Residue swaps in a 71-residue minibinder against a dual specificity protein phosphatase from Siluroidei

The surface covered by the binder combines two acidic residues, Asp21 in a helix and Glu26 in a neighboring loop, with a loop at Asp89, Ser90 and Gly91, a patch around Ile122, Met123 and Val125, and a rim formed by Pro156, Tyr158, Asn160 and Arg161. It belongs to a dual specificity protein phosphatase from Siluroidei, and the sequence shown may be one domain of that protein. The structures and the binding changes below are a model's computed predictions, not laboratory observations.

Target sequence: MTSQKHKQGLAEIKALENILDGCKLELTAVDEVWPNLYIGNVALAQNKSALKKIGITHILNAAHAKQGSIGDESYYGTEFVYHGIPAEDSGKFDISVHFRSASDFIHKALKKKNGKVLVHCIMGVSRSSTLVLAYLMLRQHLTLRAAIQQVIQRRPIYPNRNFLGLLVELDTQLQRKRMMCPIL

Starting binder, the first baseline: NKFEETEKEALKALKKLVERKPHIEDFDEMLKHIKKTIKKVTDAPGLSEEEREKLFNRSYLKGYKMYMKLK

Modelled complex:
Amino acid sequence: MTSQKHKQGLAEIKALENILDGCKLELTAVDEVWPNLYIGNVALAQNKSALKKIGITHILNAAHAKQGSIGDESYYGTEFVYHGIPAEDSGKFDISVHFRSASDFIHKALKKKNGKVLVHCIMGVSRSSTLVLAYLMLRQHLTLRAAIQQVIQRRPIYPNRNFLGLLVELDTQLQRKRMMCPIL
Amino acid sequence: NKFEETEKEALKALKKLVERKPHIEDFDEMLKHIKKTIKKVTDAPGLSEEEREKLFNRSYLKGYKMYMKLK
């Protein structure tokens, strides 16, 4: 049972990596990956003039208080609504404990008139993309594969394997709920 | 051209980095090695600032993927 689940989990992660590798886009400073929802790098996030030109109102920093990230509530003041998550891009950090709070922040922001959300980390590849994928699954009801397909049309992302595993676990939980309550 | 030559150099340097240090458990340390390796190559004269940024981002993503696929 446990060995079978481990084998299936690893195979699913490799299948997801093949899908991610299909993206041939250039990695840029910022991309709109869903209406009014952006993924970007730390340099873009710390450029308030650029954020104002895009119309960003809400910032979710997935590298809060980590090396290379100086943004915090004080830095952004009252011009932006800020939420910081001190995630590590590592094989052992359990980012899933932040899935629901990050998704709630994004959801609330996108329901506001003119709300535009930047979700960022250092390079905008792993931590930030993981939180955006979780949001699309939790609040937009996409499967993990559909969420990945949606995002890679706009940005070349690559969540680490630990994060992909956590997303697969979430996908499994959400699929069970859909089978029990198909109107959702 | 200079961009393509530099890209090939960066890829070659990244492959050597991964071969030399295949098991960096601290991802922040891994990222520092990737960035340092790429900057040594991309800081060479003959590239515009725009070209350097594009090449850095492209090469960074390739280096990151090399490490993630070692498991």
């Amino acid at each position: 049972m446990t060995s079978q689940k481990h084998k299936q989990g690893l195979a699913e992660i490799k299948a997801l990596e093949n899908i991610l590798d299909g993206c041939k886009l250039e990695l840029t400073a910022v991309d709109e990956v869903w209406p009014n929802l952006y993924i970007g790098n730390v340099a873009l996030a710390q450029n308030k003039s650029a954020l104002k030109k895009i119309g960003i109102t809400h910032i979710l920093n997935a590298a809060h208080a980590k090396q290379g990230s100086i943004g915090d509530e004080s830095y952004y003041g009252t011009e932006f609504v800020y939420h910081g998550i001190p995630a590590e891009d590592s094989g052992k950090f359990d980012i899933s404990v932040h899935f629901r709070s990050a998704s709630d922040f994004i959801h609330k922001a996108l329901k506001k008139k003119n709300g535009k959300v930047l979700v960022h980390c250092i390079m905008g590849v792993s931590r930030s993309s993981t939180l955006v994928l979780a949001y699309l699954m939790l609040r937009q009801h996409l499967t993990l594969r559909a969420a990945i397909q949606q995002v890679i049309q706009r940005r070349p992302i690559y969540p680490n394997r630990n994060f992909l595993g956590l997303l697969v676990e979430l996908d499994t939980q959400l699929q069970r709920k859909r089978m029990m309550c198909p109107i959702l | 051209n200079k961009f393509e030559e530099t890209e090939k150099e960066a890829l070659k340097a990244l492959k050597k980095l991964v071969e030399r240090k295949p098991h960096i458990e601290d991802f922040d340390e891994m990222l520092k090695h990737i960035k340092k390796t790429i900057k040594k190559v991309t800081d060479a004269p003959g590239l515009s600032e725009e070209e350097r940024e594009k090449l850095f981002n492209r090469s960074y993503l390739k280096g990151y993927k090399m490490y993630m696929k070692l498991k």

The starting binder uses two helices. On helix 3, Arg58 forms a salt bridge with target Glu26, Lys65 and Lys69 each form one with target Asp21, and Leu61 and Tyr64 fill the space between. On helix 2, Phe27 lies against the target's Asp89 loop. Each variant below is compared with the baseline of the moment.

1. Phe27Asn + Lys35Met. Binder Phe27, on helix 2, packs against target Asp89, Ser90 and Asn160; Lys35, on the same helix, only grazes Ile122 and Met123. Phe27Asn + Lys35Met / the target: no appreciable effect predicted. The baseline stays. Asn27 hydrogen-bonds to both the side chain and the backbone of Asp89, while Met35 has only slight contact with Met123. The new polar contacts may offset the lost aromatic surface.

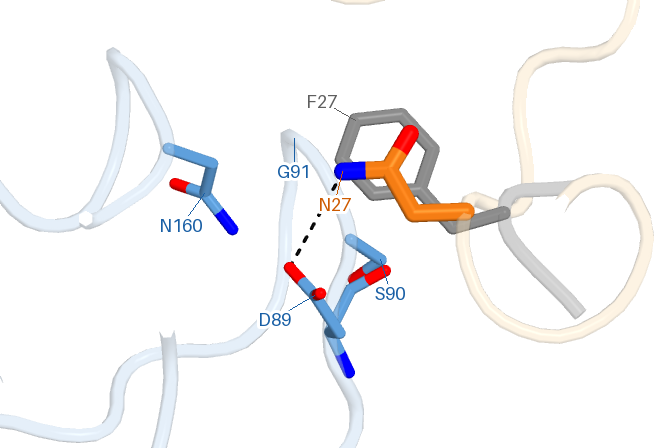
Close-up of Phe27Asn, with the old side chain in gray, the new one in orange and target residues Asp89, Ser90, Gly91 and Asn160 in blue. Throughout, dashed lines are the polar contacts of just the one model drawn; the text follows the consensus of the predictions, so the two can differ.

2. Arg58Gln + Tyr64Phe. Both residues sit on helix 3. Arg58 forms a salt bridge with target Glu26; Tyr64 hydrogen-bonds to Asp89 and Ser126 and packs on Val125 and Tyr158 as well. In silico, Arg58Gln + Tyr64Phe should lower affinity for the target, and the baseline stays. Gln58 scarcely meets Glu26, and Phe64 keeps only Val125 and Tyr158. A likely reason is that the pair removes a charge and a hydroxyl that both had polar partners.

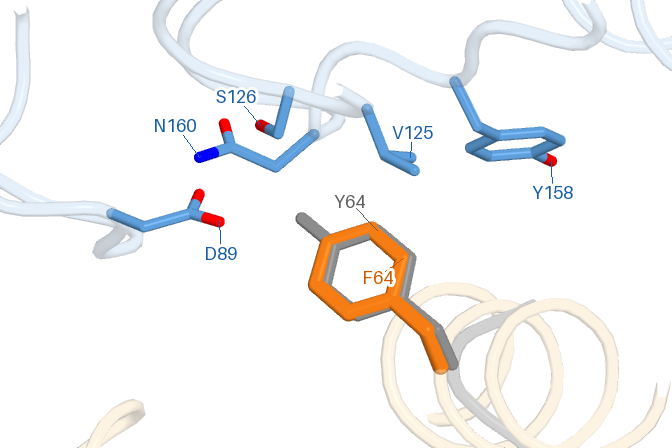
Close-up of Tyr64Phe, with target residues Asp89, Val125, Ser126, Tyr158 and Asn160.

3. Phe27Leu + Lys54Arg. Phe27 has the contacts described above, and Lys54, on helix 3, packs on target Glu26. The predicted affinity conferred by Phe27Leu + Lys54Arg trails that of the baseline, which stays. Leu27 still touches Asp89 and Asn160 and gains a backbone-to-backbone hydrogen bond with Asp89, while Arg54 adds a salt bridge with Glu26. Contacts are gained overall, so they do not explain the loss.

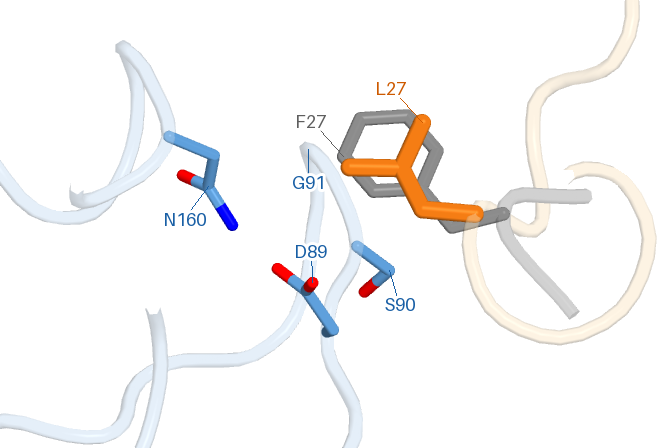
Close-up of Phe27Leu, with target residues Asp89, Ser90, Gly91 and Asn160.

4. Asn57Gln + Lys65Glu. On helix 3, the Asn57 side chain hydrogen-bonds to the backbone of target Leu27, and Lys65 pairs with Asp21 while packing on Tyr158. The binder bearing Asn57Gln + Lys65Glu is predicted to underperform the baseline by a wide margin, and the baseline stays. The model gives no reliable placement for this variant, so its new contacts cannot be read. Lys65Glu would set a negative charge near acidic Asp21, which probably contributes.

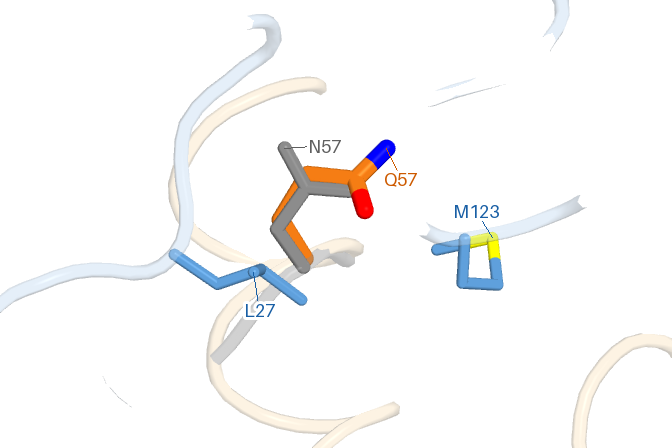
Close-up of Asn57Gln, laid onto the earlier design's pose, with target residues Leu27 and Met123.

5. Phe27Leu + Tyr60His. Phe27 again faces the Asp89 loop, and Tyr60, on helix 3, packs on target Met123. Phe27Leu + Tyr60His / the target: unfavorable, by prediction. The baseline stays. Leu27 keeps Asp89 and Ser90 but not Asn160, and His60 still packs on Met123. Elsewhere, Asn57 loses its hydrogen bond to the Leu27 backbone, Leu61 leaves Val125 and Met68 leaves Tyr158. The loss may reflect this wider loosening along helix 3, though which swap causes it is unclear.

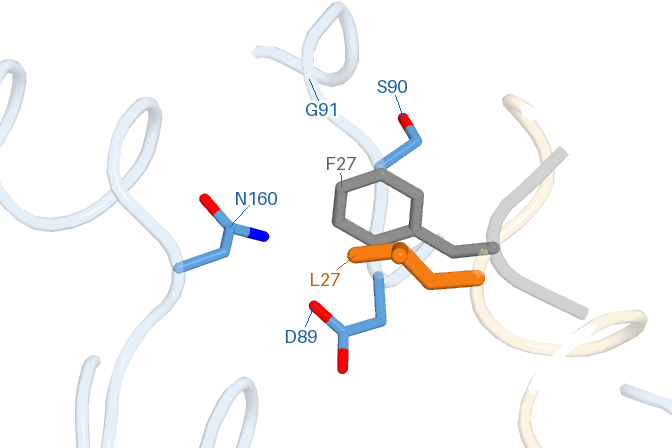
Close-up of Phe27Leu, here from the variant with Tyr60His, with target residues Asp89, Ser90, Gly91 and Asn160.

6. Phe27Tyr + Asn57Lys. Phe27 packs on target Asp89, Ser90 and Asn160; Asn57 packs on Leu27 and hydrogen-bonds to its backbone. In silico, Phe27Tyr + Asn57Lys should lower affinity for the target, so the baseline stays. Tyr27 keeps all three of the old packing partners. Lys57 still packs on Leu27 but no longer makes the hydrogen bond, a plausible source of the loss.

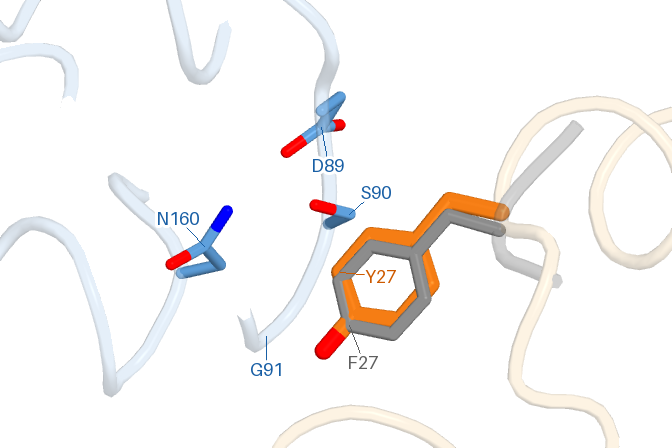
Close-up of Phe27Tyr, with target residues Asp89, Ser90, Gly91 and Asn160.

7. Arg58His + Met68Leu. Arg58 holds target Glu26 by a salt bridge, and Met68, near the end of helix 3, packs on Tyr158 and Asn160. The predicted affinity conferred by Arg58His + Met68Leu trails far behind that of the baseline, which stays. His58 has no steady partner on the target, whereas Leu68 keeps both of its neighbors. The missing charge pair with Glu26 is the likelier cause, although the two swaps are not separated.

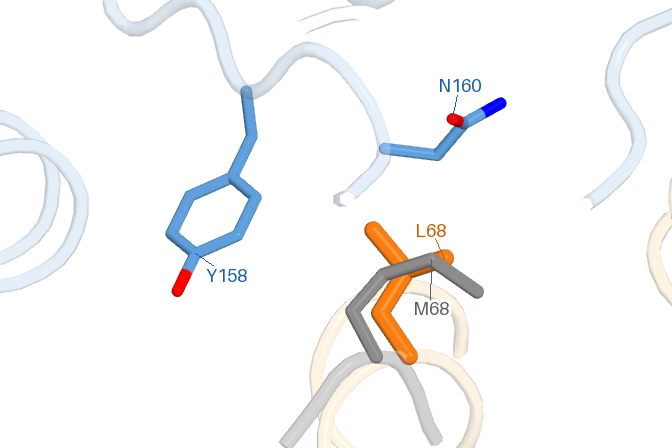
Close-up of Met68Leu, with target residues Tyr158 and Asn160.

8. Met68Gln + Lys71Gln. Met68 packs on target Tyr158 and Asn160, and the backbone of Lys71, in the C-terminal tail, hydrogen-bonds to Arg161. The binder bearing Met68Gln + Lys71Gln is predicted to outperform the baseline, and both swaps are carried forward. Gln68 keeps its packing and hydrogen-bonds to Arg161 through both its side chain and its backbone, while Gln71 has little contact left. Glu25 and Phe27 also gain backbone-to-backbone hydrogen bonds with Gly91 and Asp89. A polar side chain probably suits this rim, where it can reach the Arg161 backbone.

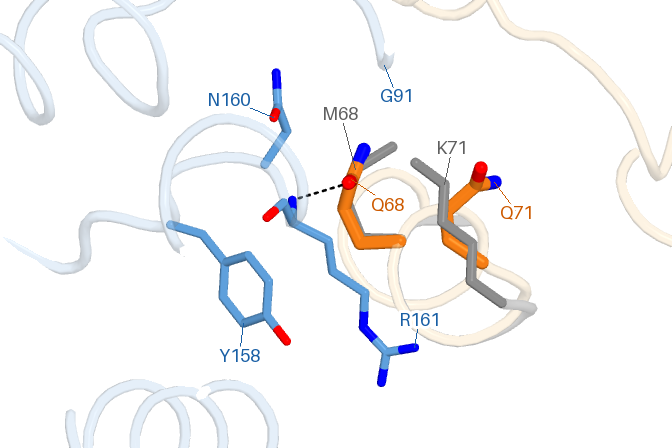
Close-up of Met68Gln and Lys71Gln, with target residues Gly91, Tyr158, Asn160 and Arg161.

9. Arg58Lys + Leu61Arg. Arg58 pairs with target Glu26, and Leu61, on the same helix, packs on Val125 and Pro156. Arg58Lys + Leu61Arg / the target: strongly unfavorable, by prediction. The baseline, now with Gln68 and Gln71, stays. Lys58 finds no steady partner, though nearby Lys54 takes up a salt bridge with Glu26. Arg61 keeps Pro156 only, and Tyr64 loses Val125 and Ser126. Placing a charge against this largely nonpolar patch is a likely part of the cost.

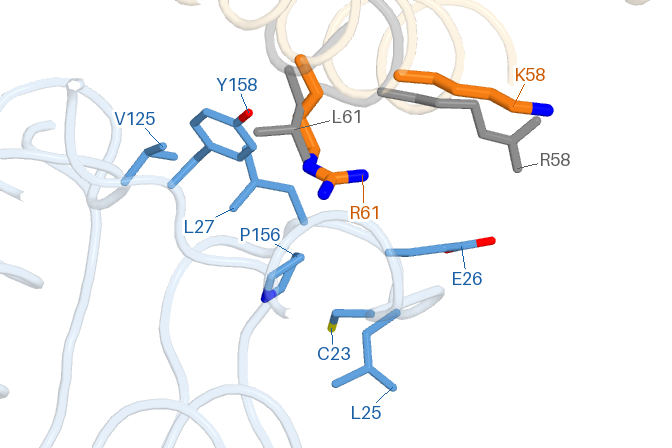
Close-up of Leu61Arg and Arg58Lys, with target residues Cys23, Leu25, Glu26, Leu27, Val125, Pro156 and Tyr158.

10. Asp26Glu + Phe27Ile. Asp26, in the loop before helix 2, lightly touches target Asp89 and Ser90; Phe27 packs on Asp89, Ser90 and Asn160 and shares a backbone hydrogen bond with Asp89. In silico, Asp26Glu + Phe27Ile should lower affinity for the target, and the baseline stays. Glu26 of the binder grazes Ser90 alone, and Ile27 packs only on Asp89. The hydrogen bonds from Glu25 to Gly91 and from Gln68 to Arg161 also disappear, which may account for the loss.

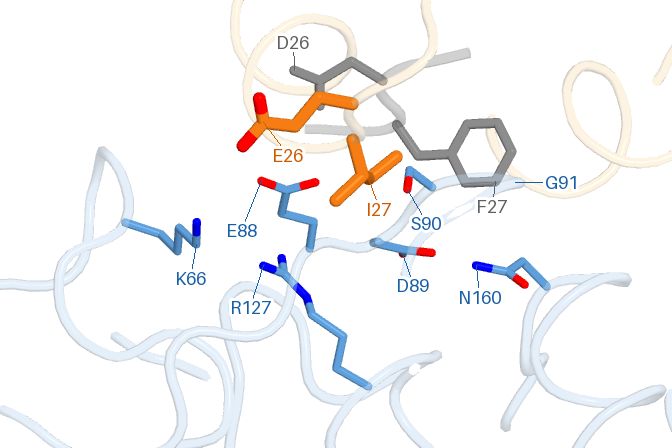
Close-up of Phe27Ile and Asp26Glu, with target residues Lys66, Glu88, Asp89, Ser90, Gly91, Arg127 and Asn160.

11. Glu25Asp + Tyr64Ile. Glu25, in the loop before helix 2, pairs with target Lys92 and shares a backbone hydrogen bond with Gly91. Tyr64 hydrogen-bonds to Asp89 and Ser126 and packs on Val125 and Tyr158. The predicted affinity conferred by Glu25Asp + Tyr64Ile trails far behind that of the baseline, which stays. Asp25 has no steady contact, and Ile64 keeps only Tyr158. Isoleucine has neither the ring nor the hydroxyl of tyrosine, a probable contributor.

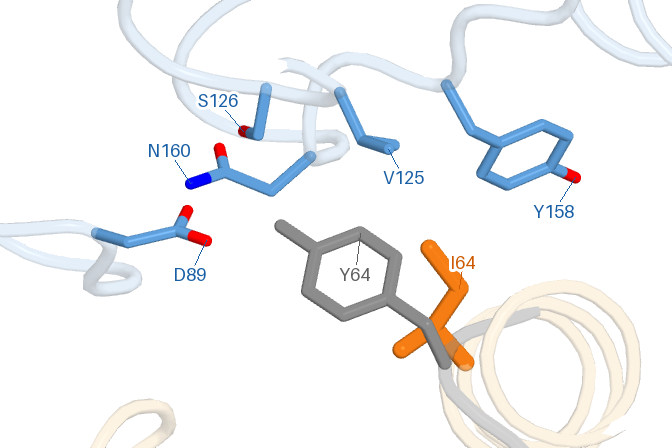
Close-up of Tyr64Ile, with target residues Asp89, Val125, Ser126, Tyr158 and Asn160.

12. Asp26Leu + Phe56Arg. Asp26 makes light contact with target Asp89 and Ser90, and Phe56, on helix 3, packs on Met123. The binder bearing Asp26Leu + Phe56Arg is predicted to underperform the baseline by a wide margin, and the baseline stays. Neither new side chain holds a steady contact. Phe27 shifts onto Ile122 and Met123, losing its backbone hydrogen bond with Asp89, and Asp28 loses its salt bridge with Arg127. Exchanging an aromatic ring for a charge beside Met123 is one likely reason.

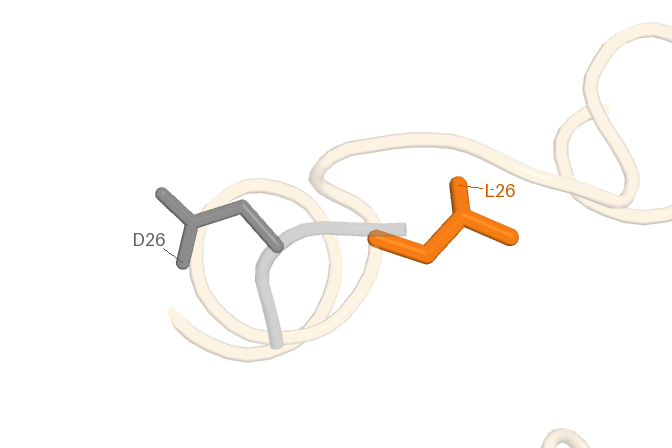
Close-up of Asp26Leu, with the old binder laid onto the new pose; no target residue is close enough to be drawn.

13. Glu25His + Lys69Val. Glu25 pairs with target Lys92 and meets Gly91 through its backbone; Lys69, on helix 3, forms a salt bridge with Asp21. Glu25His + Lys69Val / the target: no appreciable effect predicted. The baseline stays. His25 only brushes Ser90 and Gly91, and Val69 is left with a faint touch on Arg161. Two salt bridges vanish at no predicted net cost, and the contacts do not show why.

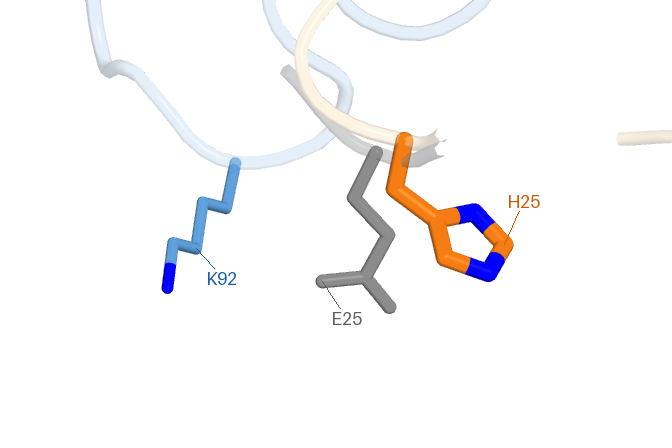
Close-up of Glu25His, with target residue Lys92.

14. Arg58Lys + Lys65Tyr. Arg58 pairs with target Glu26; Lys65 pairs with Asp21 and packs on Tyr158. In silico, Arg58Lys + Lys65Tyr should sharply lower affinity for the target, so the baseline stays. Lys58 again lacks a steady partner while Lys54 bridges to Glu26, and Tyr65 packs on Tyr158 without the link to Asp21. Hydrogen bonds at Gly91 and Asp89 and the Asp28 to Arg127 salt bridge also go. Losing positive charge opposite Asp21 probably matters, but Arg58Lys may share the blame.

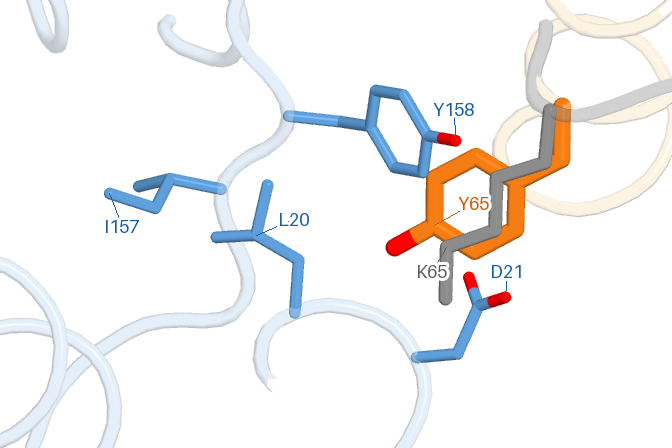
Close-up of Lys65Tyr, with target residues Leu20, Asp21, Ile157 and Tyr158.

15. Glu25Gln + Tyr64Asp. Glu25 meets target Gly91 and Lys92, and Tyr64 bonds to Asp89 and Ser126 within its wider packing. The predicted affinity conferred by Glu25Gln + Tyr64Asp trails that of the baseline, which stays. Gln25 lightly touches Asp89 and Ser90, while Asp64 hardly reaches Val125 and Tyr158. A small acidic side chain cannot replace the tyrosine ring and is a poor neighbor for Asp89, a likely reason for the loss.

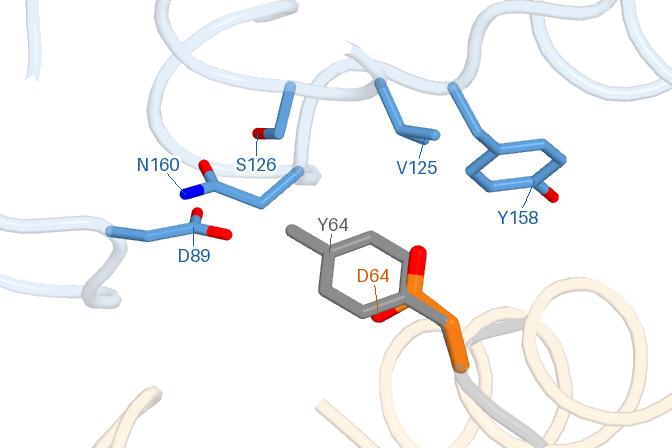
Close-up of Tyr64Asp, with target residues Asp89, Val125, Ser126, Tyr158 and Asn160.

16. Asp28Trp + Arg58Lys. Asp28, on helix 2, forms a salt bridge with target Arg127, and Arg58 forms one with Glu26. The binder bearing Asp28Trp + Arg58Lys is predicted to underperform the baseline, which stays. Trp28 packs on and hydrogen-bonds to Gln67 instead, Lys58 has no steady contact, and Lys54 again bridges to Glu26. Two charge pairs are given up, which may outweigh what tryptophan gains.

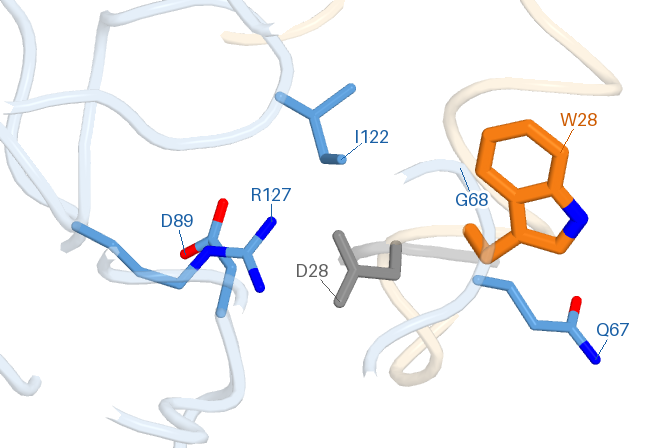
Close-up of Asp28Trp, with target residues Gln67, Gly68, Asp89, Ile122 and Arg127.

17. Phe27Gly + Ala44Val. Phe27 packs on target Asp89, Ser90 and Asn160 and shares a backbone hydrogen bond with Asp89; Ala44, in the loop between helices 2 and 3, has no steady target contact. Phe27Gly + Ala44Val / the target: favorable, by prediction. Both swaps are carried forward. Gly27 keeps the backbone hydrogen bond but none of the packing, Val44 still touches nothing steadily, and the Gln68 side chain loses its bond to the Arg161 backbone. Contacts fall while predicted affinity rises, so the interface does not explain the gain.

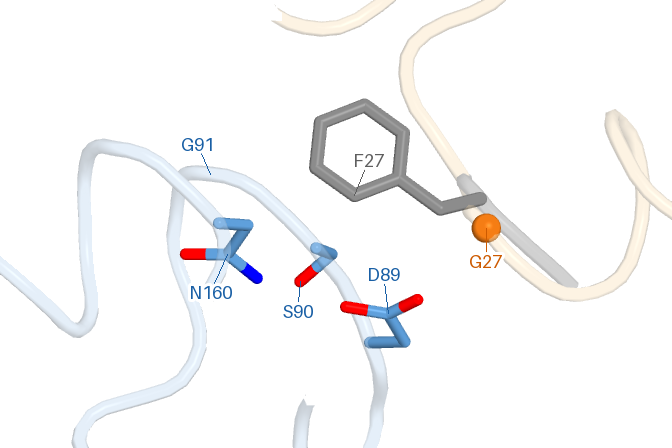
Close-up of Phe27Gly, with target residues Asp89, Ser90, Gly91 and Asn160.

18. Glu25Asp + Gly27Ser. In the new baseline, Glu25 only skims target Asp89, Ser90 and Gly91, and Gly27 shares a backbone hydrogen bond with Asp89. In silico, Glu25Asp + Gly27Ser should lower affinity for the target, and the baseline stays. Asp25 hydrogen-bonds to the Gly91 backbone; Ser27 keeps the old bond, adds one from its side chain to the Asp89 backbone, and packs on Asp89. These extra contacts do not explain the loss.

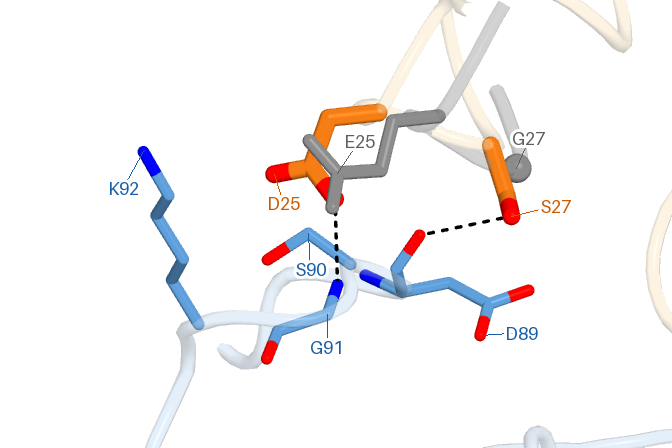
Close-up of Glu25Asp and Gly27Ser, with target residues Asp89, Ser90, Gly91 and Lys92.

The overall best is therefore the design of variant 17, which carries Phe27Gly, Ala44Val, Met68Gln and Lys71Gln and is predicted to bind far better than the starting binder.

Final binder: NKFEETEKEALKALKKLVERKPHIEDGDEMLKHIKKTIKKVTDVPGLSEEEREKLFNRSYLKGYKMYQKLQ

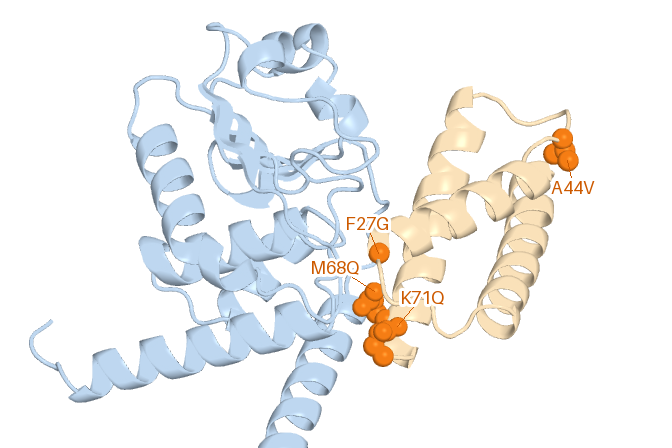
The whole final complex, with the target in pale blue, the binder in pale orange and the side chains that differ from the start as orange spheres.

What this target wants from a binder, as far as the predictions go, is a helix 3 that matches its charges and fills its nonpolar patch. Every swap was tested in a pair, so these lessons are tendencies. Position 58 favors arginine facing target Glu26: glutamine, histidine and lysine all appear in weaker variants, even when Lys54 takes over the salt bridge. Position 65 favors lysine near Asp21, as both glutamate and tyrosine accompany large losses. Lys69, which faces the same aspartate, seems more dispensable.

Position 64 favors tyrosine, whose ring and hydroxyl serve Val125, Tyr158, Asp89 and Ser126 together; phenylalanine, isoleucine and aspartate all come with losses. Positions 56 and 61 are best kept nonpolar, since arginine at either accompanies a large drop. Asn57 is also worth keeping for the Leu27 backbone. At position 68, glutamine arrives with a gain, though its side-chain bond to Arg161 is later lost without harm.

Position 27 warns against counting contacts. Glycine there belongs to the best design, while leucine, isoleucine and tyrosine, and later serine, come with losses despite touching the target more. Ala44Val came with the glycine, so the credit remains shared. The predictions favor keeping the charge pairs at 58 and 65 and the tyrosine at 64, and avoiding charge against the Met123, Val125 and Pro156 patch.